The surface that this nanobody (VHH) comes to cover is a mostly helical face of a bacterial regulatory protein, where nonpolar side chains lie among charged ones. The chain shown may be just one domain of that protein. All structures and binding effects here come from computation, not measurement, and may be mistaken.

Target: MKKWSVDEGNCSISYTLSVAGGRWKWLILYKLFKNKVMRYGELKRNLPSITHKMLSQVLSELRNDELIERIDYAQVPPKVEYRLNERGNSLIPILELMAQWGRENRLSEILENGSNDNLV

Starting nanobody: QVQLQESGGGLVQAGGSLRLSCAASGRTDDILLMGWFRQAPGKEREFVAAIFLGSDNTKYVDSVKGRFTISRDNSKNTVYLEMNSLKPEDTAVYYCGAAHDYDDDLLGPKFKYYWGQGTQVTVSS

Numbering runs sequentially along each chain, with no antibody scheme. Swaps are always in the binder, and each step is made on and compared with the reference, the best design so far. The first reference is the starting nanobody, which has no reliably modelled position on the target, so its residues have no contacts to report.

Step 1 is A50→M/F111→W, enlarging one side chain in CDR2 and one in CDR3. The pair is predicted to be deleterious. The binder still cannot be placed with confidence, so no contact explains the loss.

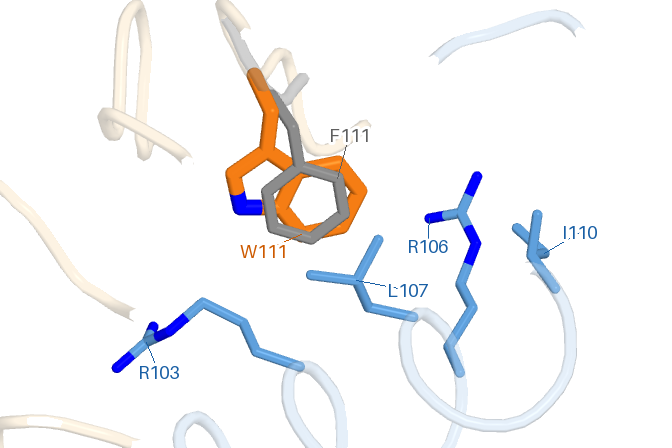
F111→W near target R103, R106, L107 and I110, with the old side chain gray, the new one orange and target residues blue. Throughout, dashed lines are the polar contacts of just the one model drawn; some don't hold up in repeat predictions, and the text doesn't count them.

Step 2, L33→I/L106→V, puts β-branched side chains in place of leucines in CDR1 and CDR3. Predicted binding is reduced. Both positions stay hydrophobic, and with the pose unresolved the cause is unclear.

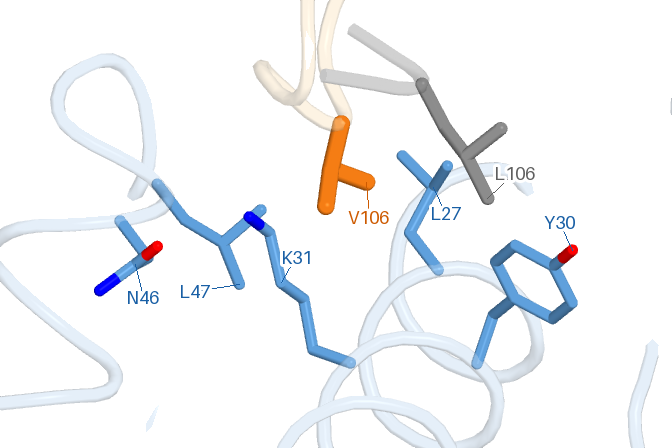
L106→V with target L27, Y30, K31, N46 and L47.

Step 3 reaches all three CDRs with L33→F/F52→M/D101→K, adding one ring, removing another and reversing a charge. This variant is expected to be a weaker binder. No dependable pose emerges, and the three effects cannot be separated.

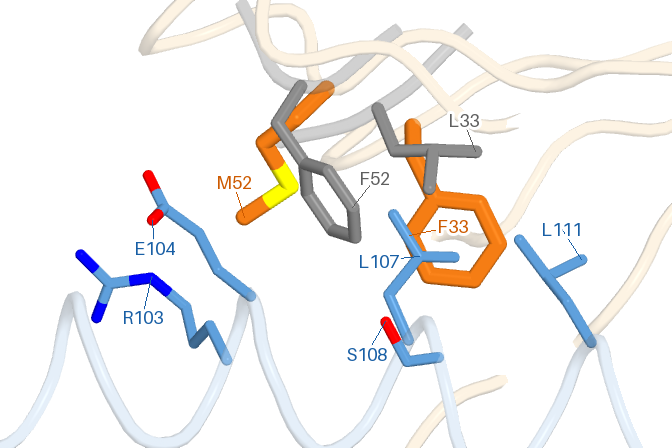
F52→M and L33→F with target R103, E104, L107, S108 and L111.

In step 4, S55→N/D104→M/F111→G puts an amide in CDR2 and takes an acid and a ring out of CDR3. The combination is predicted to be harmful. Glycine may loosen the loop, but there is no trustworthy interface to check this against.

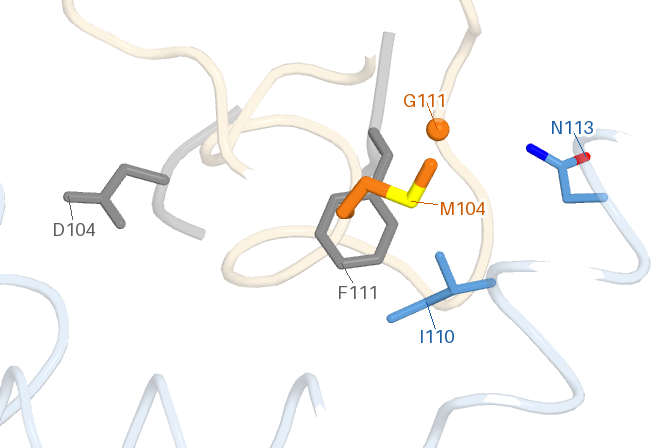
F111→G and D104→M near target I110 and N113, with the old binder laid onto the new pose.

Step 5, K59→Y/G108→Y/Y113→F, adds tyrosines to CDR2 and CDR3 and removes a hydroxyl from CDR3. Predicted binding is essentially unchanged. The extra aromatic surface does not settle the binder, and the reference stays.

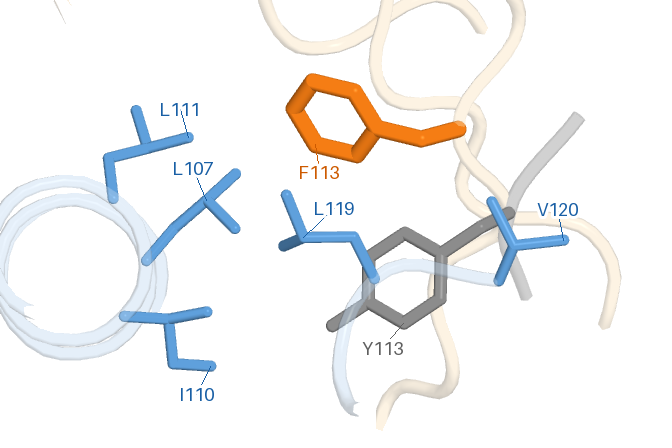
Y113→F with target L107, I110, L111, L119 and V120.

Step 6 is L32→D/A99→P, which brings an acid into CDR1 and a proline to the base of CDR3. These swaps are predicted to be deleterious. Lost hydrophobic surface or a constrained backbone could be responsible, though the placement remains too uncertain to tell.

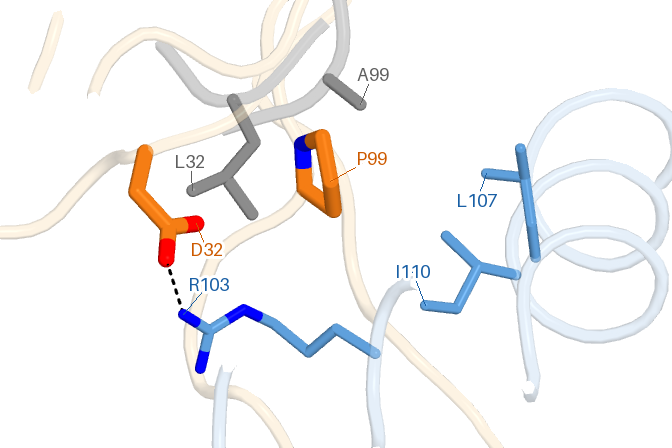
L32→D and A99→P with target R103, L107 and I110.

With L32→I/F111→H, step 7 reshapes a CDR1 side chain and makes a CDR3 ring smaller and more polar. The result is expected to be a weaker binder. It too lacks a credible pose that might show why.

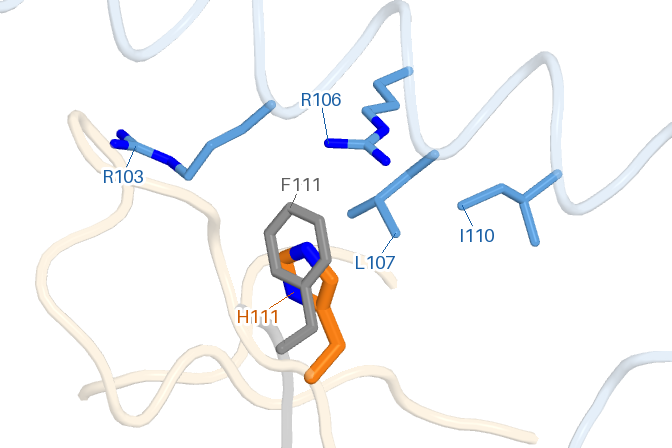
F111→H with target R103, R106, L107 and I110.

Step 8, F52→I/P109→E/F111→G, removes rings from CDR2 and CDR3 and replaces a CDR3 proline with an acid. Predicted binding is reduced. CDR3 probably becomes more flexible, but no contacts can be assigned.

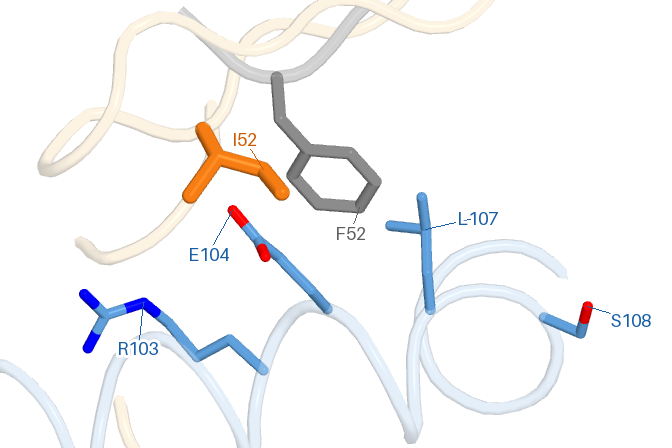
F52→I with target R103, E104, L107 and S108.

Step 9, A50→R/F52→Q/D105→R, makes CDR2 more polar and adds positive charge to both CDR2 and CDR3. The set is predicted to be harmful. Without a settled pose, charge effects cannot be told from size effects.

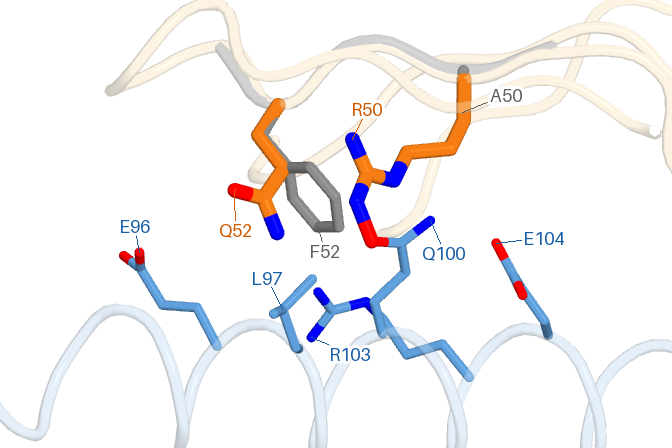
F52→Q and A50→R near target E96, L97, Q100, R103 and E104, with the old binder laid onto the new pose.

Step 10 stays within CDR3, where G108→D/P109→A/F111→G adds an acid and shrinks two side chains. It is predicted to be deleterious, again with no clear placement. Each variant lacking binder F111 has fared worse, although each has carried other swaps too.

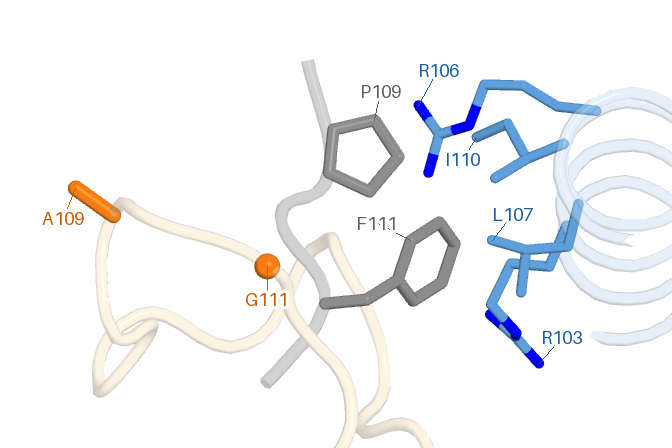
F111→G and P109→A with target R103, R106, L107 and I110.

Step 11, F52→L/G108→L, places leucines in CDR2 and CDR3. The pair is predicted to be neutral. The pose is still undetermined, and the starting nanobody remains the reference.

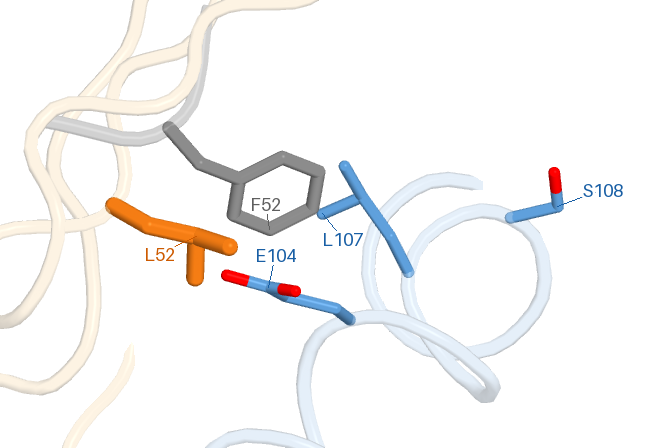
F52→L with target E104, L107 and S108.

Step 12 is G54→S/G108→W/Y113→W, giving CDR2 a hydroxyl and CDR3 two tryptophans. Predicted binding is improved, and all three swaps enter the reference. The binder now has a defined pose: its S54 grazes target Q100, its W108 lies against target K31, and its W113 rests on target L119 and V120. Broad indole rings suit both leucine-rich surfaces and the aliphatic stem of a lysine, so they plausibly anchor the loop at two sites. The smaller rings at these positions in step 5 brought no gain, but no swap is tested alone.

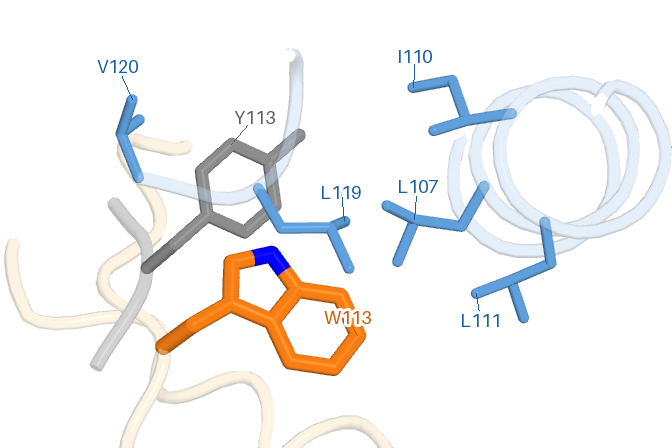
Y113→W with target L107, I110, L111, L119 and V120.

Step 13, W108→T/W113→A, shrinks the two CDR3 residues that contact target K31 and target L119 and V120, respectively. The variant is expected to be a weaker binder, and it no longer holds a definite pose. Since binder S54 is still present, at least one tryptophan appears necessary for placement.

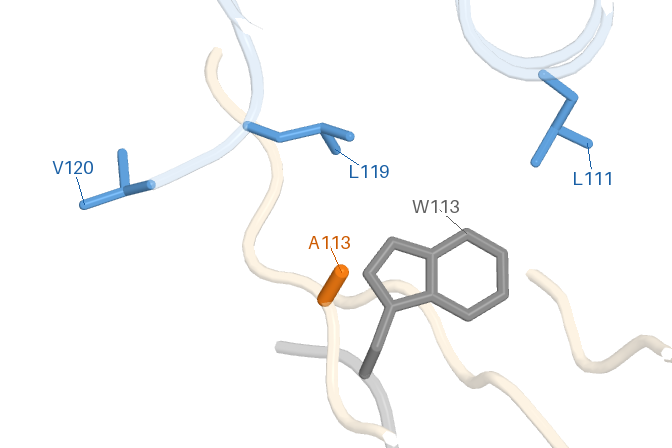
W113→A with target L111, L119 and V120.

Step 14 is D104→W/L106→Y in CDR3. Binder D104 only brushes target K34, while binder L106 contacts target Y30, E96 and A99 and hydrogen-bonds to Y30 through its backbone. The swaps are predicted to be harmful. The binder shifts, with W104 on target Y30 and Y106 on target R23, W24 and L27. Binder L32 and F111 gain contacts, but binder D105 loses its salt bridge to target K34, and binder K59 and L107 leave target S108 and Y30. The bulkier loop seems to displace existing interactions rather than add to them.

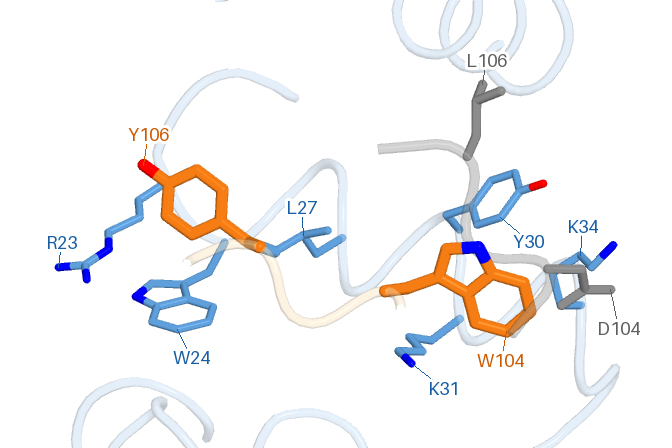
L106→Y and D104→W near target R23, W24, L27, Y30, K31 and K34, with the old binder laid onto the new pose.

Step 15 is D101→E/L107→G, also in CDR3. Binder D101 has no lasting contact, and binder L107 sits against target L27 and Y30. Predicted binding is greatly improved, and both swaps are kept. Binder E101 forms a salt bridge with target R103, probably because the extra methylene brings the acid within reach. Binder G107 just skims target Y30 and K31, and its flexibility may let the loop reseat: the backbone hydrogen bond from binder L106 moves from target Y30 to K31. Binder L32 and A99 now meet target R103 and L107, respectively, while the binder's D105 salt bridge and K59 contact with target S108 are lost. Neither swap can take sole credit.

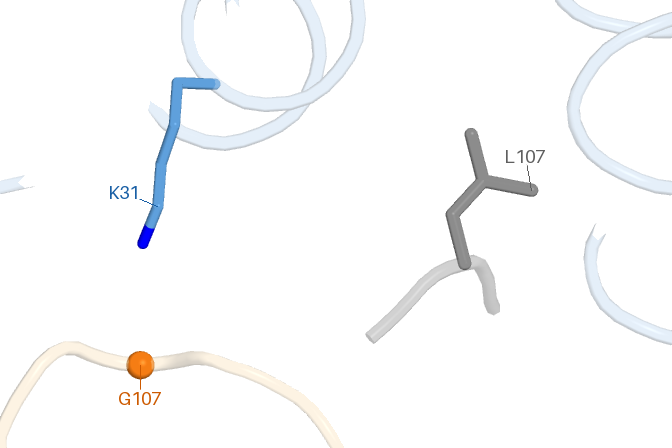
L107→G near target K31, with the old binder laid onto the new pose.

Step 16, L33→F/F52→Y, alters a CDR1 and a CDR2 residue that both touch target L107, with binder F52 also against target E104. This is predicted to be strongly deleterious. The pose moves, binder F33 finds no stable partner, and binder Y52 lies on target Q100 and E104. Binder L32 and A99 also come off target L107, and binder F111 off target R106. The likely cause is that larger side chains disrupt the close fit around the target's L107.

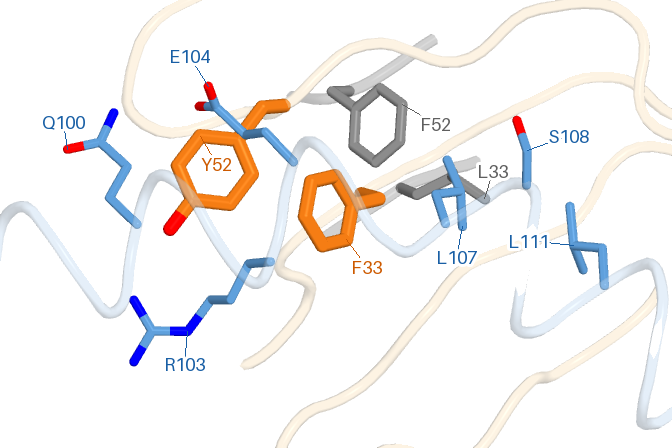
F52→Y and L33→F with target Q100, R103, E104, L107, S108 and L111.

Step 17 is H100→Q/K112→E, at two CDR3 positions that make no persistent contact with the target. The pair is predicted to be beneficial and joins the reference. Neither new side chain engages the target steadily, yet binder K59 gains contacts with target S108 and E112, and binder W113 with target L107. The effect looks indirect, perhaps through loop shape or overall charge, and the contacts do not settle which.

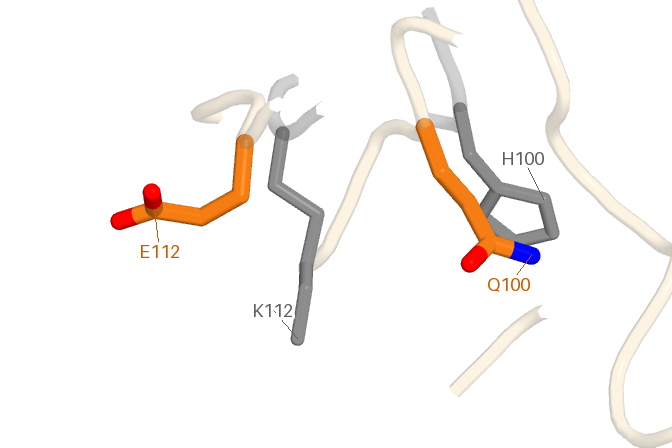
K112→E and H100→Q, with no target residue close enough to be drawn.

Step 18 is F52→Y/S55→N in CDR2. Binder F52 lies against target E104 and L107, and binder S55 hydrogen-bonds to target E104. The variant is expected to be a much weaker binder. Its Y52 leaves target L107, contacting R103 and E104 and hydrogen-bonding to the R103 backbone, while its N55 hardly reaches E104. Binder L33 and F37 pick up new contacts, but binder L32 loses target L107, binder F37 loses target L111, and binder S54 loses its hydrogen bond to target Q100. As in step 16, tyrosine comes with lost packing on target L107, suggesting that its hydroxyl fits poorly here, although neither step isolates it.

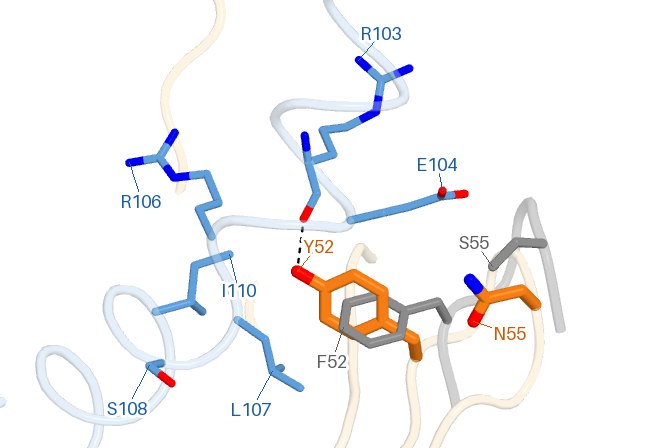
F52→Y and S55→N with target R103, E104, R106, L107, S108 and I110.

The best design overall is the one from step 17, carrying G54→S/H100→Q/D101→E/L107→G/G108→W/K112→E/Y113→W. Its modelled interface is confident, and it is expected to be a much stronger binder than the start.

Final nanobody: QVQLQESGGGLVQAGGSLRLSCAASGRTDDILLMGWFRQAPGKEREFVAAIFLSSDNTKYVDSVKGRFTISRDNSKNTVYLEMNSLKPEDTAVYYCGAAQEYDDDLGWPKFEWYWGQGTQVTVSS

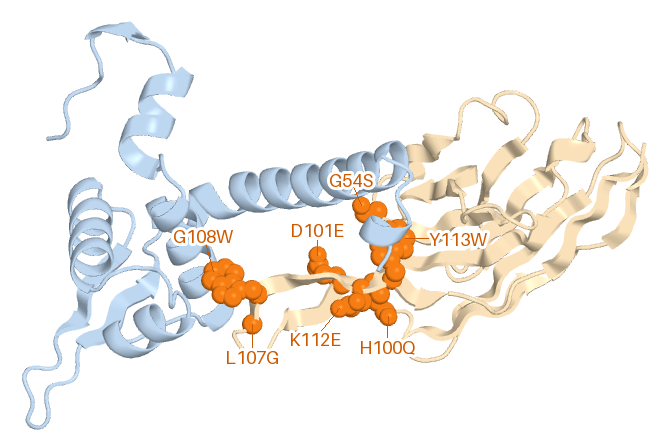
The whole final complex, with the target pale blue, the binder pale orange and side chains that differ from the start as orange spheres.

The predictions favor a close, nonpolar cover for target L107, supplied by binder L32, L33, F52, A99, F111 and W113. Beside it, aromatic rings suit the target's other hydrophobic residues: binder F111 on I110, framework F37 and F47 on L111, and binder F37, W113 and W115 on L119. A second patch takes tryptophan at binder position 108, which contacts target L27, Y30, K31 and L47 and hydrogen-bonds to the backbone of target N46. Binder P109 and the L106 backbone support it, with glycine between them at position 107.

Around these patches the predictions favor matched polar partners. Binder E101 pairs with target R103 and binder K59 with target E112, while the small CDR2 side chains hydrogen-bond, S54 to target Q100 and S55 and N57 to target E104. They disfavor tyrosine at binder position 52, extra bulk at 33, large aromatics at 104 and 106, and shrinking both CDR3 tryptophans, though each of these warnings rests on swaps made in combination.